Antibody variants against an 8-oxo-dGTP diphosphatase

A lysine on one strand of the target offers its positive charge to neighbouring acidic side chains on an antibody loop. The target is 8-oxo-dGTP diphosphatase from Candidatus Nanohaloarchaea, and the binder is an Fv made of heavy (VH) and light (VL) variable domains. All structures and binding effects here are computed, and it would take experiments to confirm them.

Target sequence: MEYKGEVALGIIRNQGKYLIMIRSNSNSSSGKWAFLGGKIKDQETPNEAVKREIKEETNLDAEILGSGESYQDKGELGSWKMHPFLLKAKSRNVRMNQEHDRHRWIHLDELSELDTLGDTKAPQKMDLI

Starting design: VH: QVQLQESGPGLVKPSETLSLTCTVSGFSLTVAFIHWVRQAPGKGLEWLGVINTFGTTFYNTPFTSRLTISVDTSKNQFSLKLSSVTAADTAVYYCARAKANALLHWGQGTLVTVSS VL: EIVLTQSPDFQSVTPKEKVTITCRASQSIEDILHWYQQKPDQSPKLLIKHASKLESGIPSRFSGSGSGTDFTLTINSLEAEDAATYYCQQSYDDIGTFGQGTKLEIK

The predicted pose of the binder on its target:
């Protein structure tokens, strides 16, 4: 299977709730909620990528609790190989970088009530919902 | 249809190791969270621990030295071992599947009696 | 360590009455508290999650409220089938501590 690239996706938990964020660089006037993630660089592992992305985008310290099976995410711009991770953050003190405008700590079953990018596959693939 | 079924010996001798298996079906085991809860006769529910599909565990503090929870995803099985048992470990043992942190699906439970 | 204390330990109640059961946490657990019903010789059954969200298939006479440290389960018109033991459970600290239980009996 041929992919445009690979993404490490972080489902971040702290004290029974999960982090979700709105990206600031949307071309749409309305932002959508999404889990934290980013492209895996040529010289890094998926584990290294998810920890790097979390630190860069939130300044959280997080420990990987597990990883799900990789899966295909087919979007308008092509297919991506997704590497989902479950992590435990040591605090909820998010310091967002310029890539995000807002964050929330939610119960995962609230995802169906939020205006998301539509990617609920990671929590389902990880049997969190 | 989600199902969880506990199995194991009904009788265990004092000082030995209690071993139980929870066999599951009807849901994905990509990253499932399975909890173990017990209930001594006439007593309340006591949370023992939790495991996810990748073997990450959290144990209730009193059991950290005696309890091991494990998973074999190829067999759809989660296992519990409790070492050095006494009569105080006599209980009905449940496994339960969490959804959004709440214990939504429960097995029927299996009684384990610790007796000489 | 988070300790959950339920009140009362048991209560004898008349059908059709409103019943209130409380659960107090030793520290704030936000709304990360769940309620279960257990009938004799049965597995526990999830009633309410996240303090106030009624689980699918549970009768609307059950409701939950509270946040922080003080939580309440309410049965608004007790039915005979509601005779059971009720447990609160927190999942705030990755350890799923239960309260000691509240037994409801019908007069």
């Amino acid at each position: 299977m041929e992919y445009k690239g690979e993404v490490a996706l972080g489902i971040i938990r702290n004290q029974g709730k999960y982090l979700i964020m709105i990206r600031s660089n949307s071309n749409s006037s309305s932002g959508k909620w999404a889990f934290l993630g980013g492209k895996i660089k040529d010289q890094e592992t998926p584990n290294e990528a998810v920890k790097r992305e979390i630190k860069e985008e939130t300044n959280l310290d997080a420990e990987i609790l597990g990883s799900g099976e990789s899966y295909q995410d087919k979007g308008e711009l092509g297919s991506w190989k997704m590497h989902p991770f479950l992590l435990k953050a040591k605090s909820r003190n998010v310091r967002m970088n310029q890539e995000h405008d807002r964050h929330r700590w939610i119960h995962l079953d609230e995802l169906s009530e939020l205006d998301t990018l539509g990617d609920t596959k990671a929590p389902q693939k990880m049997d969190l919902i | 249809q989600v199902q969880l079924q506990e199995s194991g010996p009904g009788l265990v001798k004092p000082s030995e190791t209690l071993s139980l298996t929870c066999t599951v079906s009807g849901f994905s085991l990509t990253v499932a969270f399975i909890h173990w809860v017990r209930q001594a006769p006439g007593k309340g529910l006591e949370w023992l621990g939790v495991i996810n599909t990748f073997g990450t565990t959290f144990y209730n503090t009193p059991f950290t030295s005696r309890l091991t929870i494990s998973v074999d995803t190829s067999k759809n099985q989660f296992s519990l071992k409790l070492s050095s048992v006494t009569a105080a470990d006599t209980a009905v043992y449940y496994c339960a599947r969490a959804k959004a942190n709440a214990l939504l699906h429960w097995g029927q439970g299996t009684l384990v009696t610790v007796s000489s | 360590e988070i300790v959950l204390t339920q009140s009362p330990d048991f209560q004898s109640v008349t059908p059709k009455e409103k019943v209130t059961i409380t659960c107090r946490a030793s520290q704030s657990i936000e709304d990360i508290l769940h309620w279960y019903q257990q009938k004799p010789d049965q597995s526990p059954k999830l009633l309410i999650k996240h303090a106030s969200k009624l689980e699918s298939g549970i009768p609307s006479r059950f409701s939950g409220s509270g946040s922080g440290t003080d939580f309440t389960l309410t049965i608004n018109s007790l039915e005979a089938e509601d005779a059971a033991t009720y447990y609160c459970q927190q999942s705030y600290d990755d350890i799923g501590t239960f309260g000691q239980g509240t037994k409801l009996e019908i007069k």

Numbering is sequential along each chain. At the start, that lysine, target Lys17, pairs with VL Glu30 and Asp31. VL also meets the target's charged Arg13, Lys88, Arg92 and Asp109, while VH covers target Leu65 to Gly68 and Met126 to Ile129. Each variant is made from the baseline, the best design so far, and compared with it.

What does VH S28G, in CDR-H1, do?

Result: Predicted binding is essentially unchanged, and the substitution is not kept. Serine only grazes target Lys125 and Asp127, and glycine still grazes Asp127. Packing shifts elsewhere in VH, but this position appears peripheral.

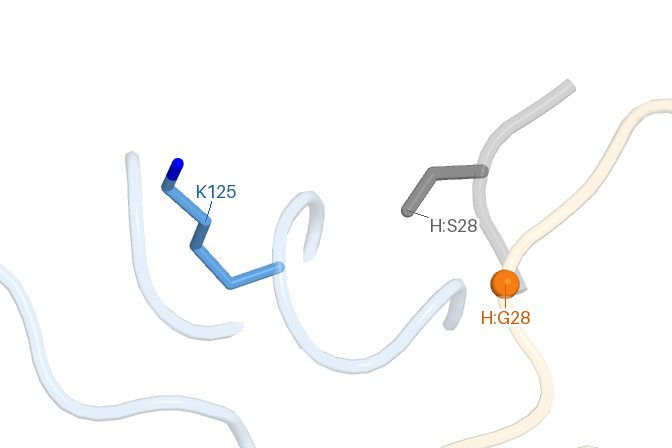
VH S28G is shown near target Lys125, with the old side chain gray, the new one orange and the target blue. Each close-up shows one of several predicted models, with close polar atoms joined by dashes; the text goes by what most predictions agree on, which may be fewer bonds.

How does VH K99R, in CDR-H3, compare?

Result: It scores about level with the baseline, so lysine stays. Either side chain forms a salt bridge with target Asp127, hydrogen-bonds to the backbone of target Ile129 and rests against that residue. One long, positive side chain seems to stand in for the other.

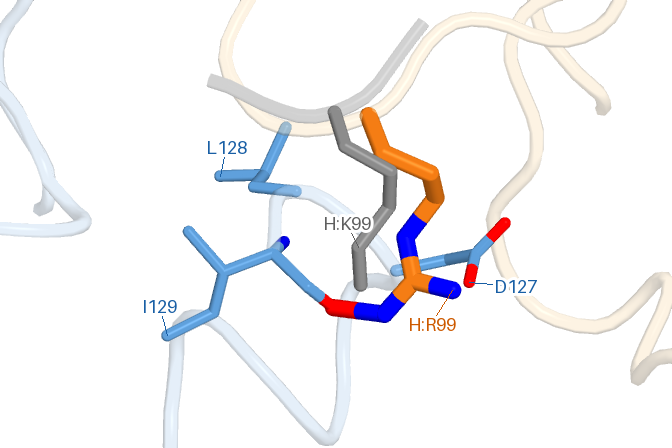
VH K99R is shown with target Asp127, Leu128 and Ile129.

What follows from VL D94Q, in CDR-L3?

Result: This is predicted to weaken binding greatly and is dropped. Aspartate forms salt bridges with target Arg13 and Lys88, whereas the glutamine variant cannot be placed reliably on the target. Glutamine is longer and neutral, so it probably suits this positive patch poorly.

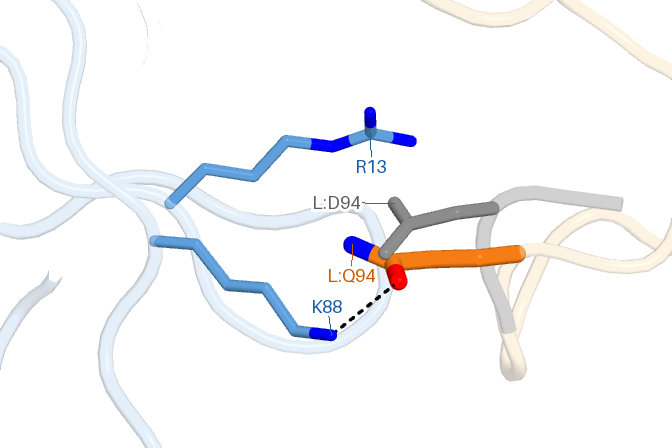
VL D94Q is shown with target Arg13 and Lys88.

What is the effect of VH F58W, in CDR-H2?

Result: Predicted binding hardly moves, and the baseline stands. Phenylalanine brushes target Lys88, while the larger tryptophan lies against target Leu65. VH Phe54 also reaches Leu65, but VH Phe33 loses its packing on target Leu128, so the changes may offset one another.

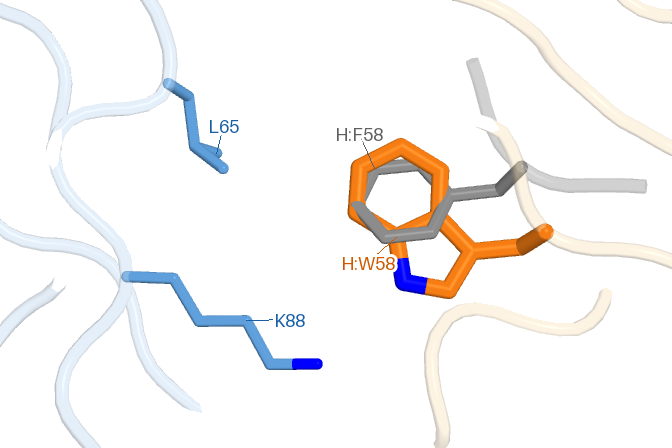
VH F58W is shown with target Leu65 and Lys88.

How does VL D31N, in CDR-L1, fare?

Result: The variant scores far below the baseline and is set aside. Aspartate makes a salt bridge with target Lys17, and both hydrogen-bonds to and packs against target His107. With asparagine, no dependable model of the complex emerges. Because the side chains are nearly the same shape, the missing charge is the likely cause.

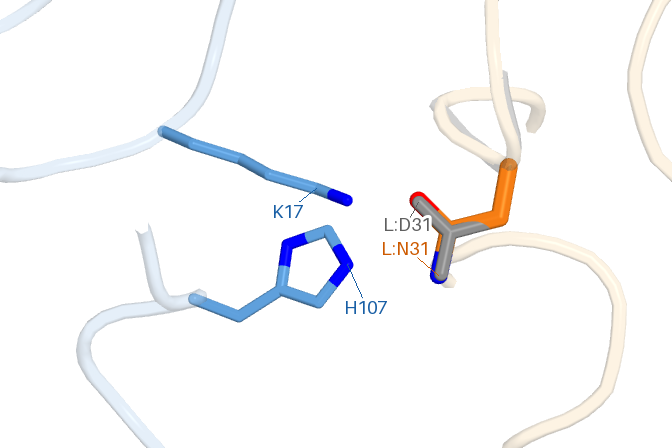
VL D31N, laid onto the baseline's pose, is shown with target Lys17 and His107.

What happens when VL S91T and D94S are combined in CDR-L3?

Result: Predicted binding is sharply reduced, and neither is kept. VL Ser91 only skims target Arg13 and Gly16, while VL Asp94 pairs with target Arg13 and Lys88. The variant's placement is uncertain. Loss of the aspartate's charge would fit the D94Q outcome, although the threonine may also contribute.

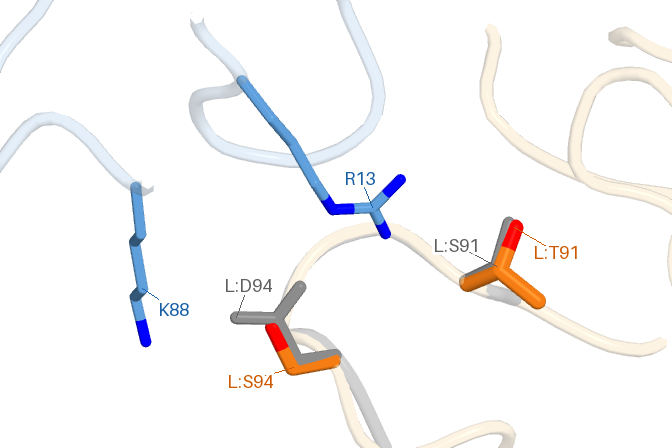
VL S91T and D94S, laid onto the baseline's pose, are shown with target Arg13 and Lys88.

What does VH K99W, in CDR-H3, do?

Result: It is expected to make little difference, and lysine remains. Tryptophan keeps the packing against target Ile129 but gives up the hydrogen bond to its backbone and the salt bridge with target Asp127. Lysine, arginine and tryptophan all share that packing, which suggests that charge is dispensable here.

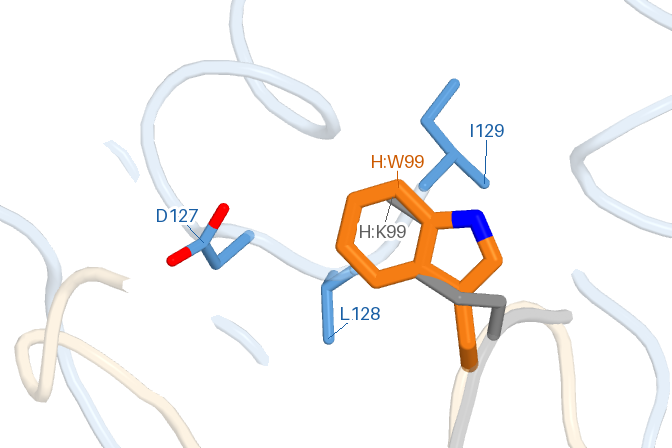
VH K99W is shown with target Asp127, Leu128 and Ile129.

How do VH T30K, in CDR-H1, and VL D93Y, in CDR-L3, fare together?

Result: This variant is predicted to bind far more weakly and is discarded. VH Thr30 sits against target Gly68 and Met126, whereas VL Asp93 has no consistent partner on the target. The new complex is too uncertain to read contacts from. A long, charged lysine may fit badly where threonine sat, or tyrosine may disturb its own loop, but the effects cannot be separated.

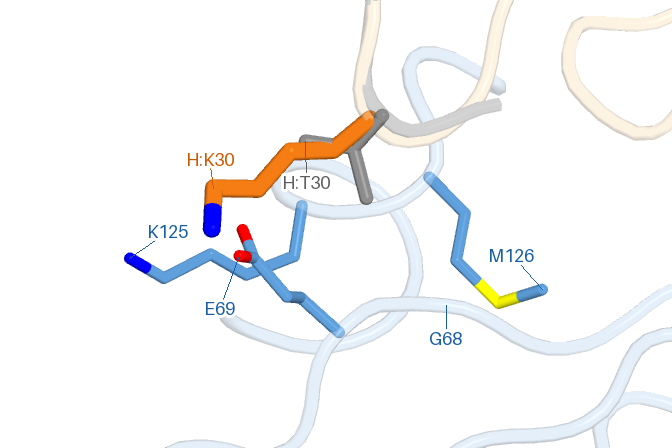
VH T30K, laid onto the baseline's pose, is shown with target Gly68, Glu69, Lys125 and Met126.

What follows from pairing VH A100N and N101D in CDR-H3?

Result: The pair is predicted to strengthen binding and becomes the baseline. VH Asn100 keeps alanine's backbone hydrogen bond with target Leu128 and adds a hydrogen bond and packing with target Asp109. At VH position 101, asparagine hydrogen-bonds to target Arg13 and the Gly16 backbone. Aspartate instead forms a salt bridge with Arg13, and hydrogen-bonds to and packs against target Tyr18.

These gains apparently outweigh the loss of VH Phe33's packing on target Leu128 and of VL Lys49's salt bridge with target Asp109. An acid suits the arginine, and an amide can donate a hydrogen bond to the aspartate, but neither substitution can be credited alone.

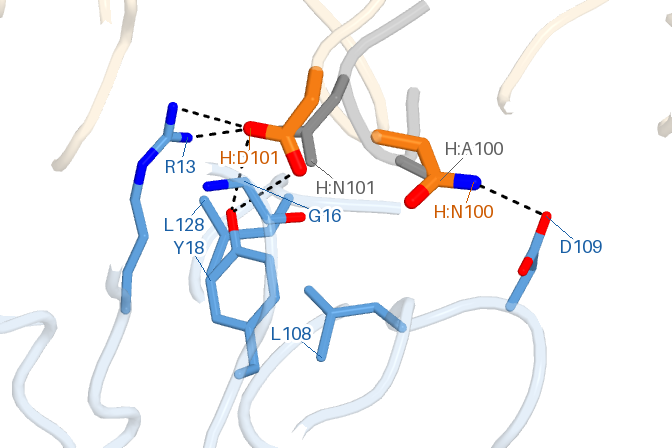
VH A100N and N101D are shown with target Arg13, Gly16, Tyr18, Leu108, Asp109 and Leu128.

What is the effect of VH F58W, in CDR-H2, on this baseline?

Result: Predicted binding is improved, and tryptophan is carried forward. As before, a glancing contact with target Lys88 gives way to packing on target Leu65, a natural partner for a broad aromatic ring. That contact alone does not explain the different outcome. One possibility is that VH Phe33 has already left target Leu128, so the substitution no longer carries that cost.

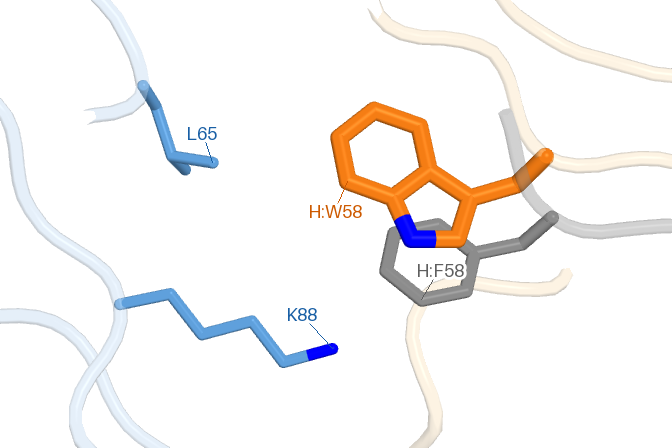
VH F58W is shown with target Leu65 and Lys88.

What happens with VH K99R, in CDR-H3, plus VL K49D, in the framework?

Result: The combination is expected to hurt binding badly and is not kept. VL Lys49 now makes only marginal contact with target Asp109, but aspartate puts a like charge close to it. VH Arg99 retains lysine's contacts with target Ile129 while losing the salt bridge with target Asp127. Since K99R alone is neutral in the starting design, repulsion from Asp109 is the likelier explanation.

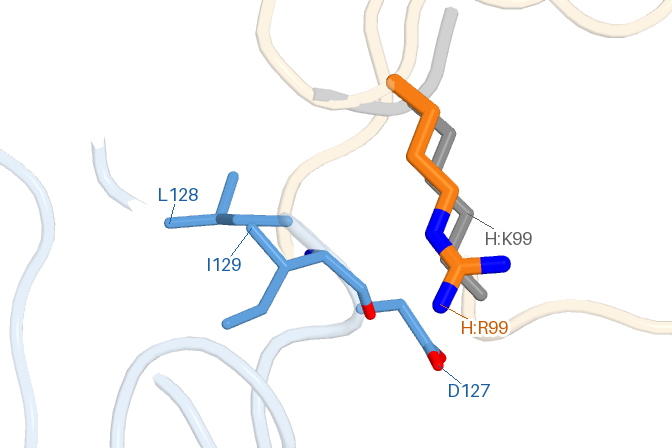
VH K99R is shown with target Asp127, Leu128 and Ile129.

How does VH V31Q, in CDR-H1, compare?

Result: Predicted binding is about the same, so valine stays. Valine touches target Leu86 and Met126. Glutamine keeps the Met126 packing and hydrogen-bonds to its backbone but leaves Leu86, in what looks like an even trade.

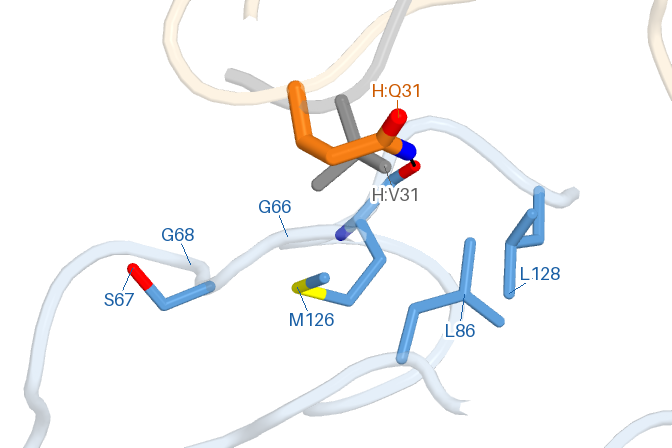
VH V31Q is shown with target Gly66, Ser67, Gly68, Leu86, Met126 and Leu128.

What does VH N100G, in CDR-H3, do?

Result: It scores below the baseline, and asparagine is retained. The hydrogen bonds to target Asp109 and the Leu128 backbone disappear, leaving only a faint contact with Leu128. Next door, VH Asp101 loses its salt bridge with target Arg13 and its hydrogen bond to target Tyr18. Glycine's flexibility may loosen the loop that positions both residues.

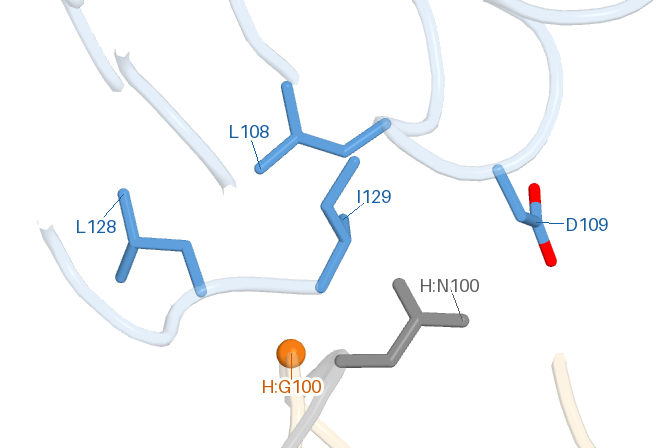
VH N100G is shown with target Leu108, Asp109, Leu128 and Ile129.

How does VH T56V, in CDR-H2, fare?

Result: The variant is predicted to bind more tightly and becomes the baseline. Threonine hydrogen-bonds to the backbone of target Leu65 in the starting design, but by this stage it has no stable target contact. Valine replaces the hydroxyl with a methyl group and packs against Leu65. That nonpolar match plausibly accounts for the gain, even though VH Val31 loses contact with target Leu86.

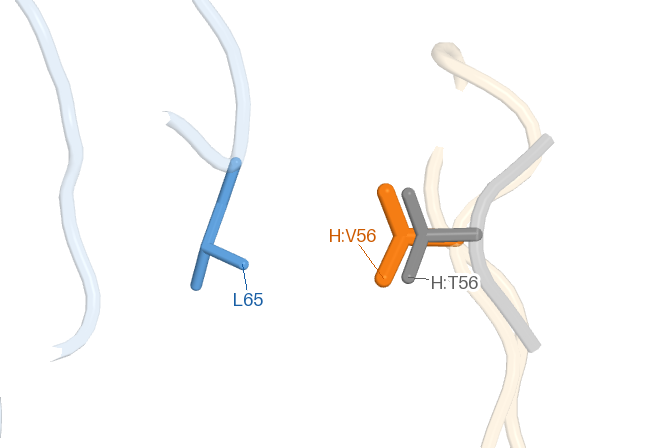
VH T56V is shown with target Leu65.

The best design overall carries VH T56V, F58W, A100N and N101D, with VL unchanged. It scores far above the start, and its interface is modelled with confidence.

Final design: VH: QVQLQESGPGLVKPSETLSLTCTVSGFSLTVAFIHWVRQAPGKGLEWLGVINTFGVTWYNTPFTSRLTISVDTSKNQFSLKLSSVTAADTAVYYCARAKNDALLHWGQGTLVTVSS VL: EIVLTQSPDFQSVTPKEKVTITCRASQSIEDILHWYQQKPDQSPKLLIKHASKLESGIPSRFSGSGSGTDFTLTINSLEAEDAATYYCQQSYDDIGTFGQGTKLEIK

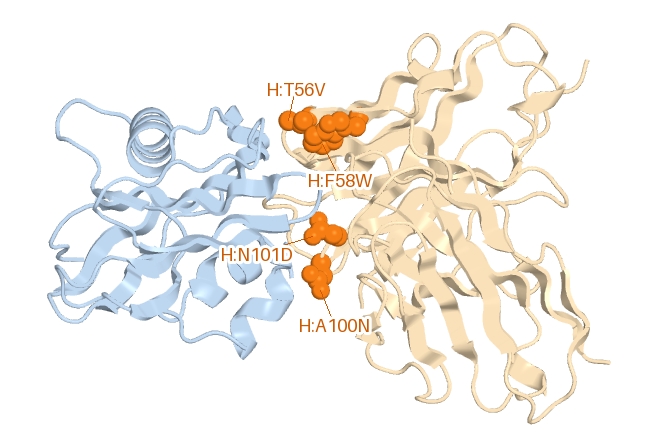
The whole final complex is shown with the target pale blue, the binder pale orange and the side chains that differ from the start as orange spheres.

For this target, the predictions favor acidic side chains facing its basic residues: VL Asp31 at target Lys17, VL Asp94 at target Arg13 and Lys88, and VH Asp101 at target Arg13. Beside Asp101 they favor VH Asn100, which hydrogen-bonds to target Asp109 and the Leu128 backbone. With that CDR-H3 pair in place, they prefer nonpolar VH Val56 and Trp58 against target Leu65. There is more latitude at VH positions 28 and 31, and at VH position 99 among large side chains that reach target Ile129. They argue against neutral replacements for VL Asp31 or Asp94, glycine at VH position 100, the combination of VH T30K with VL D93Y and, probably, an acid at VL position 49 beside target Asp109.